Engineer: The target is the DNA repair protein RadC from Pyramidobacter, possibly just one domain of it: MALEMNASERPRERLVARGPEALKTEELLAILFGTGREGCNVIEMSRELLNKYGSLKNLSRAHALELAGRSRPCDSVKGVGLAKAVTLLAALELGRRAADEEERRDDLKSRLEFWARQLSADEREFIIAIYLDRKDVPIADERLSYGGVDGAVLDAPYLMRRAVRLNCAALALVHNHPDGGLTPSDDDLFLSRSVAKMLQVLQIGYYGHYIAGGGGIRRIPGDGSTGKDVVLNAAAVKQ

The starting minibinder is: MSDDDDDDDDDEYDPELAALARKLMDADPQTEEELDEFLAEFKDSYSSFTPEQKRQFGKYFEALEEKAARKRRRR

Co-folded model of the target and the binder:
Amino acid sequence: MALEMNASERPRERLVARGPEALKTEELLAILFGTGREGCNVIEMSRELLNKYGSLKNLSRAHALELAGRSRPCDSVKGVGLAKAVTLLAALELGRRAADEEERRDDLKSRLEFWARQLSADEREFIIAIYLDRKDVPIADERLSYGGVDGAVLDAPYLMRRAVRLNCAALALVHNHPDGGLTPSDDDLFLSRSVAKMLQVLQIGYYGHYIAGGGGIRRIPGDGSTGKDVVLNAAAVKQ
Amino acid sequence: MSDDDDDDDDDEYDPELAALARKLMDADPQTEEELDEFLAEFKDSYSSFTPEQKRQFGKYFEALEEKAARKRRRR
Repeated sequence: MALEMNASERPRERLVARGPEALKTEELLAILFGTGREGCNVIEMSRELLNKYGSLKNLSRAHALELAGRSRPCDSVKGVGLAKAVTLLAALELGRRAADEEERRDDLKSRLEFWARQLSADEREFIIAIYLDRKDVPIADERLSYGGVDGAVLDAPYLMRRAVRLNCAALALVHNHPDGGLTPSDDDLFLSRSVAKMLQVLQIGYYGHYIAGGGGIRRIPGDGSTGKDVVLNAAAVKQ
Repeated sequence: MSDDDDDDDDDEYDPELAALARKLMDADPQTEEELDEFLAEFKDSYSSFTPEQKRQFGKYFEALEEKAARKRRRR
């Protein structure tokens, strides 16, 4: 019999409660395999497999016969036969294909459209910073606190600190107006121009400041940006 | 020379980089004029950095933030 675990420690139950991101790699593998072997529960067996190959990338490059010990017995883990090997490789291939689909959406345009949809549904005002590397690939998104009338000046040094820490090459801003309006306020313009000054000093690209609301998104005219124009699909913002 | 128990980790970095990183860490301008003054001073130092010095600046800043975070956790 497999060892009984506390319900809060069981991988399947934790995945349901907290999502797949909350699980360790060996726990995800354990869910795929379902069973261990005599004297070795499925989590222990999965950890052994991970340790033998060193990474998921190495596992994904292995042939099914190699994983199952049909090529060289030293490449296998007892309890991992052809069925488990095929299951693992199929799951890794599905993950790769899903990442390829996400990568087609993982650019500044896609991130702006994503946040515009998320922020349009929010009744609170937030500012999102999108940080990009030298290849214009988004590397981080961050929700920022938006202060009162004077808070825009106070938040600007925070953005500099984050940009330096992330070693980003460019960034863009998007925020929402909960009332749905797309007209920038004087505070919005002041914030955007302050950000432009800071990014010029750091030699970081500024790809614009956008307002989301009412099912639309608009780049702030005169935001001080020097970066690329992004053509947004209005239908992608609607919910 | 006695033991240097009082020395800070800052002595391991270029003093100019360390001073600028601290200035950025502590920046809290309250007006547009104060922000412009800060940026002008920052630019004077930062623009003279080589690409390697800019990389080192980023690493030093990360270390400084991590040190500050450890102090907050001990409270």

Analyst: Every structure and binding outcome here comes from computational prediction, and none is measured.

Engineer: What does E12L do to the binder?

Analyst: Predicted binding is essentially unchanged, so the parent sequence stays. Position 12 lies in a loop, where neither glutamate nor leucine keeps hold of the target. The binder's Met25 picks up contact with the target's Arg161, to no evident benefit.

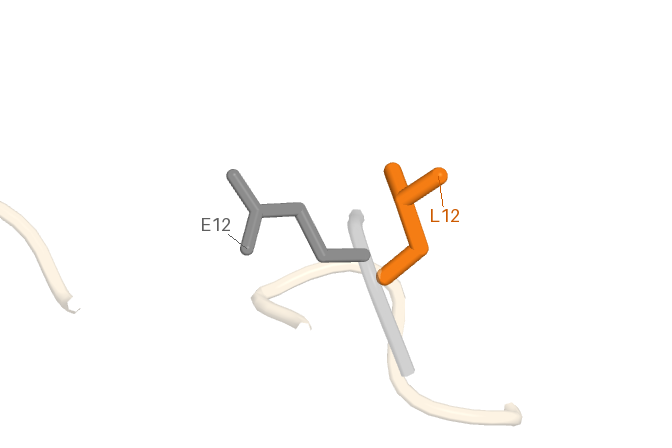
E12L, with the old binder overlaid on the new pose: old side chains are gray, new ones orange and target residues blue, though none is near enough to draw here. These views use one predicted model apiece and draw its polar contacts as dashes; some don't hold up in repeat predictions, and the text doesn't count them.

Engineer: How about L24Y with E32L?

Analyst: That mutant is expected to be a much weaker binder, with no reliable pose. In the parent sequence, Leu24 in helix 1 rests against the target's Met160, Arg161 and Val164, and its backbone hydrogen-bonds to Arg161. Glu32 in helix 2 touches the target's Phe190 and forms a salt bridge with Lys197. Tyrosine may be too bulky and leucine cannot keep the bridge, but either could be responsible.

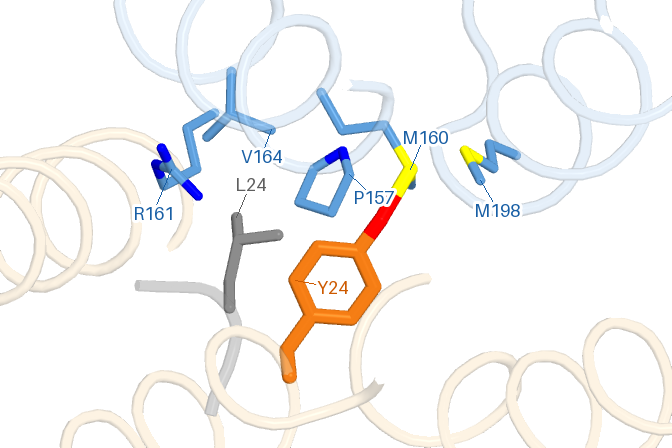
L24Y among the target's Pro157, Met160, Arg161, Val164 and Met198.

Engineer: And L24E alone?

Analyst: It is a far poorer predicted binder, and its placement is uncertain. The target's Arg161 might seem to invite an acid, but Leu24 also covers Met160 and Val164. Burying a charge against those greasy side chains is probably costly.

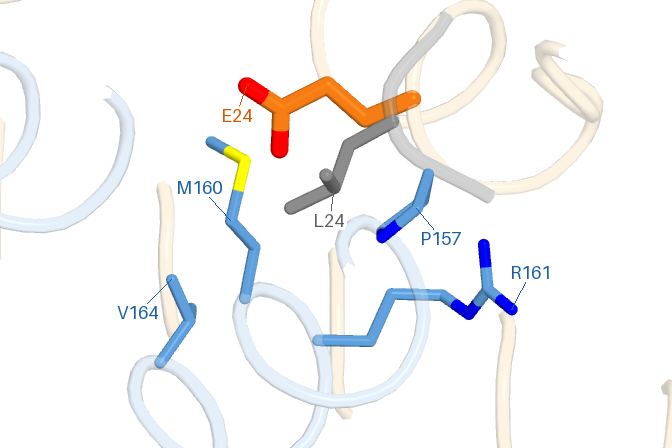
L24E overlaid on the parent's pose, beside the target's Met160, Arg161 and Val164.

Engineer: What happens with L35H and Y46M, both in helix 2?

Analyst: They make a much poorer predicted binder that finds no convincing pose. Leu35 only grazes the target's Ser194, while Tyr46 leans on its Leu202. Adding a polar ring at 35 or removing an aromatic one at 46 could each do harm.

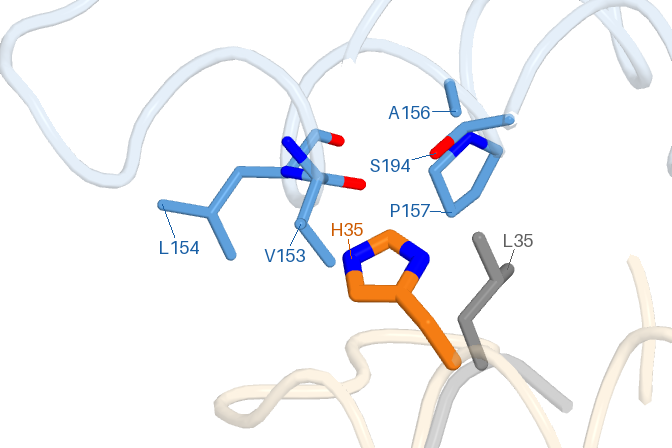
L35H overlaid on the parent's pose, near the target's Ala156, Pro157 and Ser194.

Engineer: What about L35F?

Analyst: This mutant is expected to be a stronger binder and becomes the parent sequence. Where leucine hardly reaches the target, phenylalanine settles against its Ala156, Pro157 and Met198. The larger nonpolar ring seems to fill spare room, outweighing the lost contact between the binder's Ala27 and the target's Pro157.

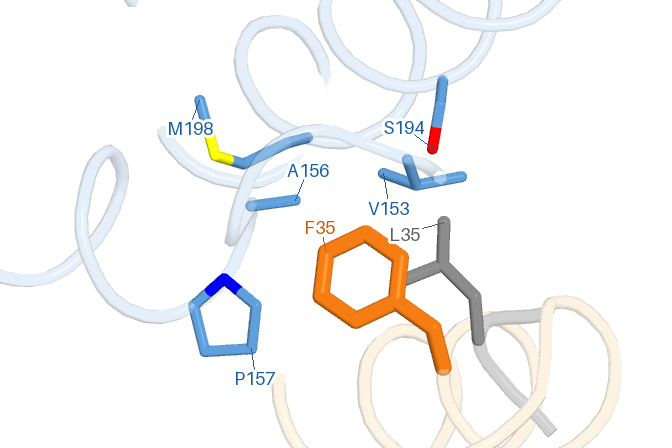
L35F with the target's Ala156, Pro157, Ser194 and Met198.

Engineer: Suppose we combine D5E, F35L, K43D and K67R.

Analyst: The result is a poorer predicted binder. Loop position 5 and helix 3 position 67 stay off the target, and Asp43 in helix 2 touches its Val201 as lysine does. Leu35 gives up the ring's packing, Leu24 loses the target's Val164, and Ala27 loses a backbone hydrogen bond to Arg161. Undoing L35F is the likeliest cause, though the other changes may contribute.

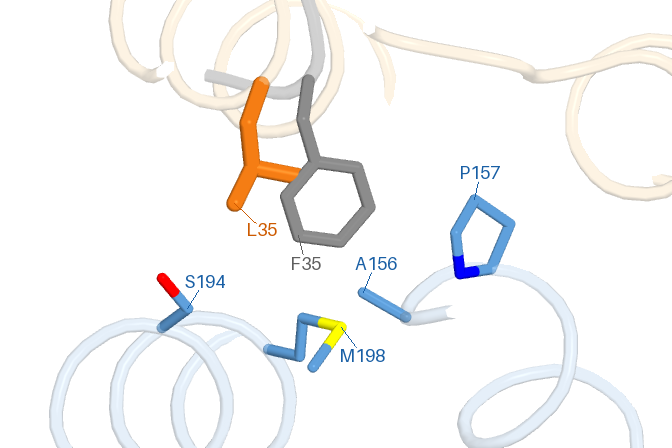
F35L near the target's Ala156, Pro157, Ser194 and Met198.

Engineer: How does L24M with L39V fare?

Analyst: A much weaker binder is expected, and no pose is dependable. Leu39 in helix 2 normally nestles among the target's Met160, Lys197, Met198 and Val201. Valine is shorter and less suited to a helix, while methionine at 24 is longer and more flexible than leucine. Both are hydrophobic, so shape may be the problem.

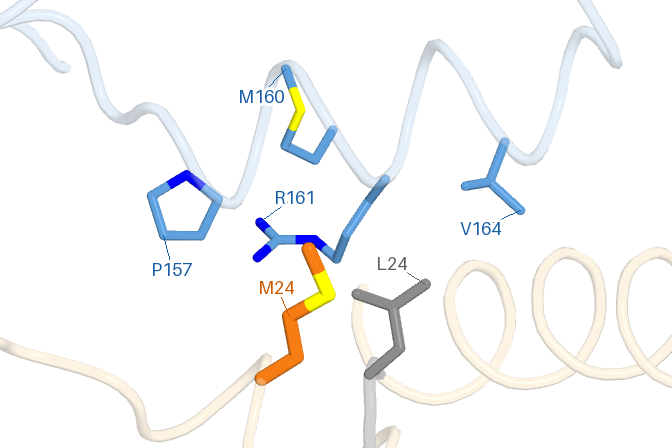
L24M beside the target's Pro157, Met160, Arg161 and Val164.

Engineer: And L24M with F57H?

Analyst: This too is a far poorer predicted binder without a trustworthy pose. Phe57 in helix 3 covers the target's Val164, a nonpolar partner that probably suits histidine less. L24M is common to both mutants, which makes it suspect, but it never appears alone.

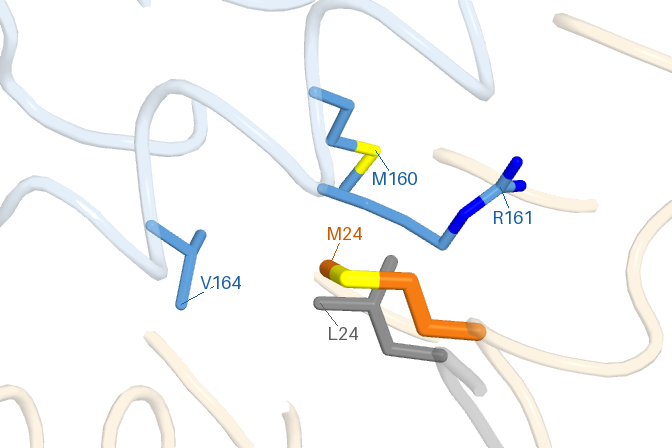
L24M, from the mutant with F57H, near the target's Met160, Arg161 and Val164.

Engineer: What does L39P do?

Analyst: It is expected to make a much weaker binder. Proline keeps none of leucine's contacts and, lacking a backbone amide hydrogen, probably distorts helix 2. The pose moves: the binder's Thr31 meets the target's Phe190 and Phe38 meets Val201, but Leu24 and Ala27 let go of Arg161.

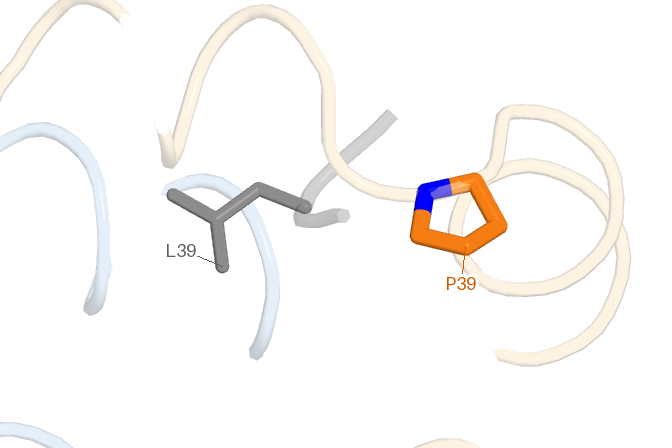
L39P, with the old binder overlaid on the new pose and no target residue near enough to draw.

Engineer: What about K43V?

Analyst: That gives a far poorer predicted binder. Valine still touches the target's Val201, and the only contact lost is between the binder's Phe61 and the target's Val164. That hardly explains so large a drop; valine's low helix propensity might play a part.

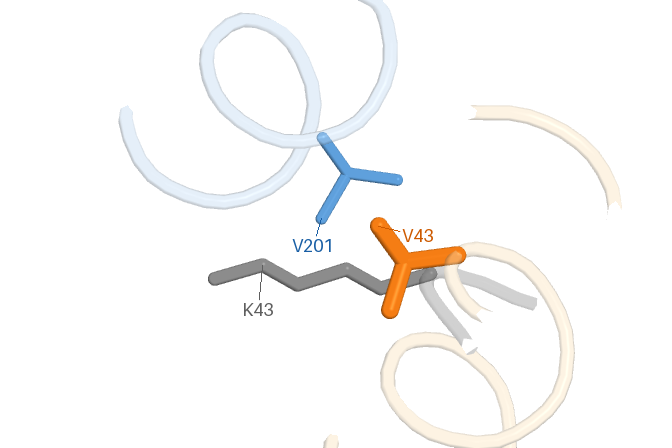
K43V next to the target's Val201.

Engineer: How do F61D and E65Y work out in helix 3?

Analyst: The pair is expected to be a much weaker binder. Phe61 lies against the target's Arg161 and Val164, and Glu65 forms a salt bridge with Arg165. Neither replacement holds a contact, so nonpolar packing and a charge pair disappear together. The binder's Leu24, Ala27 and Phe35 also lose contacts, although Phe35 gains the target's Ser194.

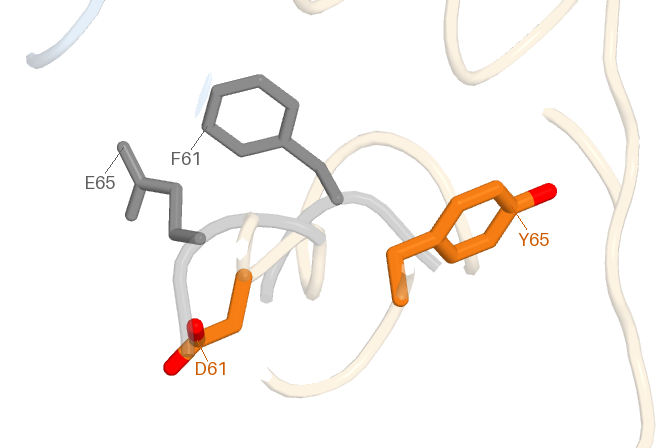
F61D and E65Y, with the old binder overlaid on the new pose and no target residue near enough to draw.

Engineer: And A27R with Y46R?

Analyst: The mutant is a far poorer predicted binder and cannot be placed with confidence. Ala27, in a loop, hydrogen-bonds through its backbone to the target's Arg161, which an arginine here might repel. Arg46 puts a charge where tyrosine covers the target's Leu202. Either could account for the drop.

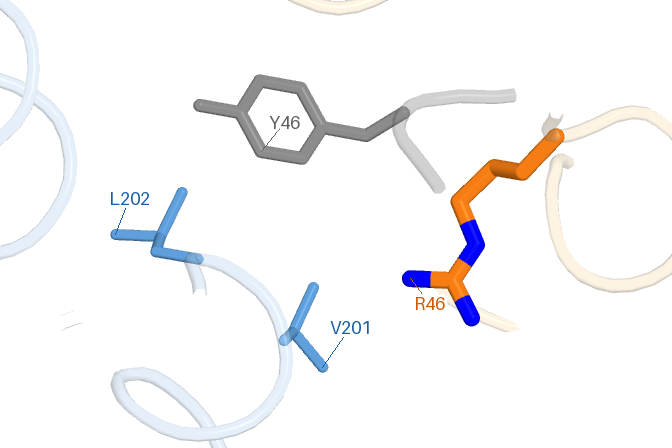
Y46R overlaid on the parent's pose, by the target's Val201 and Leu202.

Engineer: What comes of E32F with K54Q?

Analyst: They give a better predicted binder, which takes over as the parent sequence. Position 32 trades its salt bridge to the target's Lys197 for packing against Phe190 and Ser194. Gln54 in helix 3 keeps lysine's hydrogen bond to the target's Gln203. The binder's Phe35 also reaches the target's Met160, and Phe61 reaches Arg165. The new aromatic pairing is a plausible reason, but neither change is isolated.

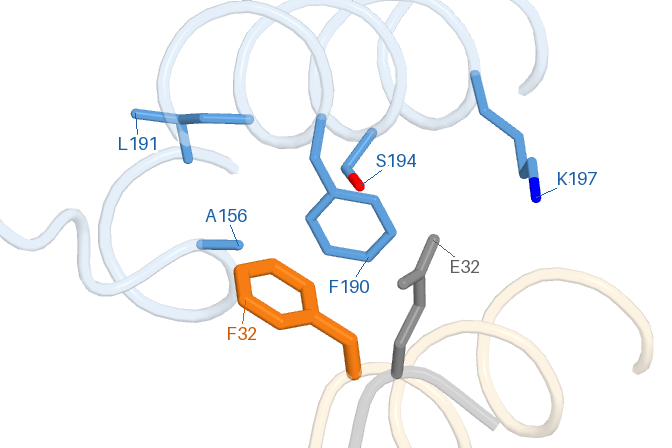
E32F among the target's Phe190, Leu191, Ser194 and Lys197.

Engineer: What if E65Y comes with F61H?

Analyst: Expect a much weaker binder, with no credible pose. Histidine keeps a ring at 61 but is smaller and more polar than the phenylalanine spanning the target's Arg161, Val164 and Arg165. Tyrosine again removes the acid facing Arg165, and the two effects cannot be separated.

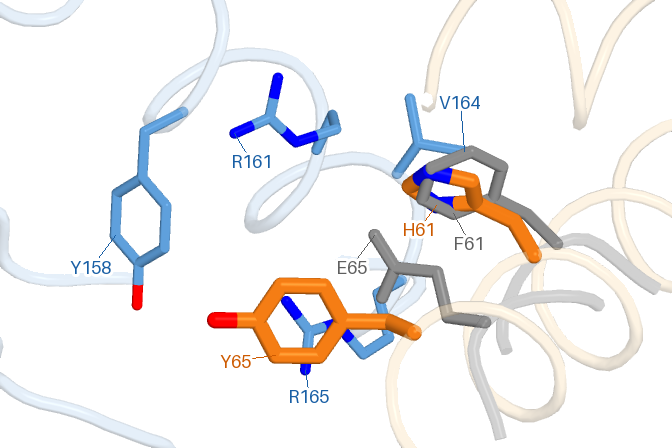
F61H and E65Y near the target's Tyr158, Arg161, Val164 and Arg165.

Engineer: How about M25F, K43Q, Y46W and Q54R together?

Analyst: This is a far poorer predicted binder. Gln43 and Arg54 retain their contacts with the target's Val201 and Gln203, and Trp46 even adds a hydrogen bond to Leu202's backbone. However, Phe25 in helix 1 drops methionine's faint touch on the target's Arg161, Leu24 loses Val164, and Phe61 loses Val164 and Arg165. Looser packing there may outweigh the new bond, with no single change clearly to blame.

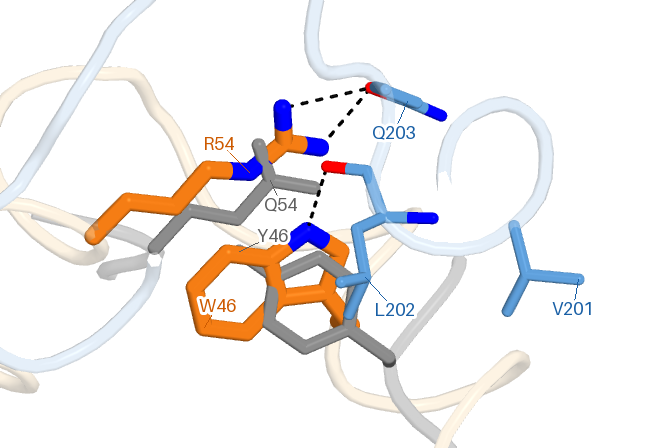
Y46W and Q54R with the target's Val201, Leu202 and Gln203.

Engineer: And E12L, L24V, Q56E and F57L?

Analyst: This mutant is expected to be a stronger binder, so it becomes the parent sequence. Position 12 and position 56 in helix 3 stay clear of the target. Val24 keeps packing on the target's Met160 and Arg161 but gives up Val164 and the backbone hydrogen bond, while Leu57 still covers Val164.

The binder's Met25 and Glu65 now engage Arg161, the latter through a salt bridge, and Ala27 swaps its hydrogen bond for contact with Pro157. Phe35 and Leu39 lose Met160. Smaller nonpolar side chains may let the helices settle differently, but the gain belongs to the set as a whole.

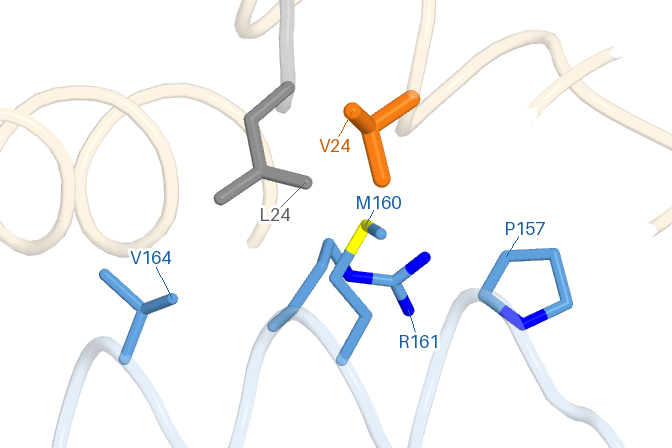
L24V beside the target's Pro157, Met160, Arg161 and Val164.

Engineer: What does Q54N do?

Analyst: It yields a poorer predicted binder. Gln54 by now only brushes the target's Gln203, and the shorter asparagine makes no lasting contact. So small a loss may not explain everything; asparagine is also less comfortable in a helix.

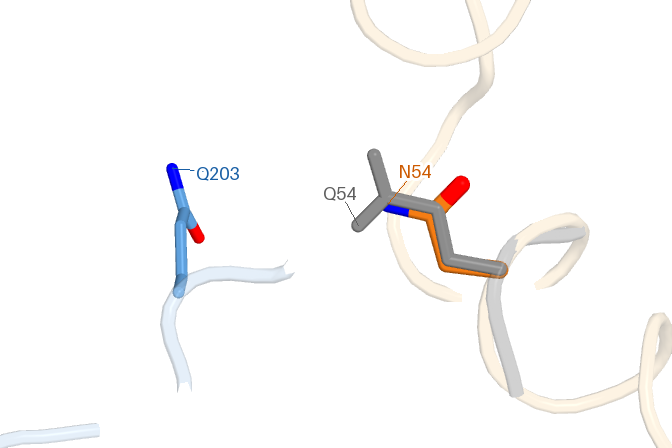
Q54N near the target's Gln203.

Engineer: And P29Y?

Analyst: A weaker binder is expected. Pro29 sits in a loop against the target's Pro157. Tyrosine keeps that contact, adds Ala156 and hydrogen-bonds to its backbone, so the contacts do not explain the decline. Proline's rigidity may help shape the loop.

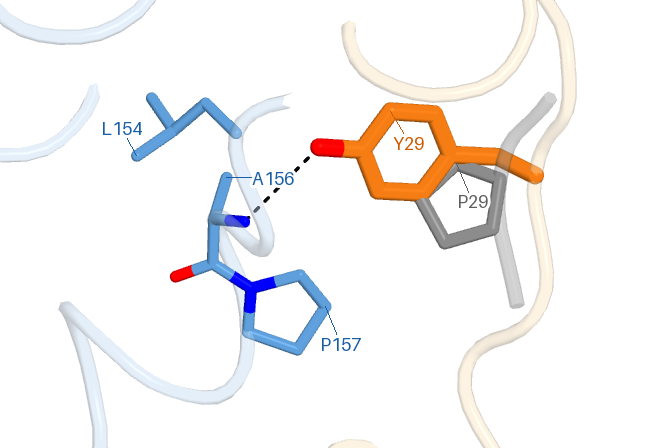
P29Y with the target's Leu154, Ala156 and Pro157.

Engineer: Which design comes out best overall?

Analyst: The one carrying E12L, L24V, E32F, L35F, K54Q, Q56E and F57L. It is a far better predicted binder than the starting design, with a confidently modelled interface: MSDDDDDDDDDLYDPELAALARKVMDADPQTFEEFDEFLAEFKDSYSSFTPEQQRELGKYFEALEEKAARKRRRR

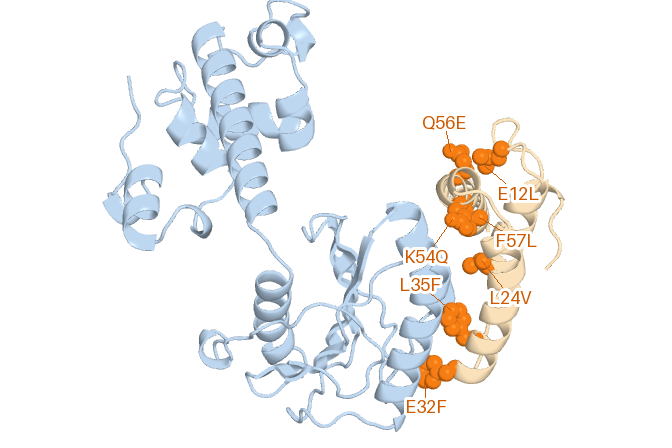
The final complex, with the target pale blue, the binder pale orange and side chains that differ from the start as orange spheres.

Engineer: So what does this target want from a binder?

Analyst: The predictions favor nonpolar cover for its helical surface. Helix 2 supplies much of it: Phe32 on the target's Phe190 and Leu191, Phe35 on Ala156, Pro157 and Met198, and Leu39 on Lys197, Met198 and Val201. The binder's Phe38, Phe42 and Tyr46 extend that cover over Met160, Val201 and Leu202.

Around the target's Met160, Arg161 and Val164, they favor a compact hydrophobic residue at binder position 24, a nonpolar one at 57 and phenylalanine at 61. Acids suit the basic residues alongside, with the binder's Asp36 facing Lys197 and Glu65 facing Arg161 and Arg165.

They favor keeping the binder's Pro29, Lys43 and Gln54, and avoiding an acid at 24 or proline at 39. Bulkier residues at 24 and polar replacements at 35, 57 or 61 also look unfavorable, though those appear only in combinations. An extra contact does not by itself make a better predicted binder.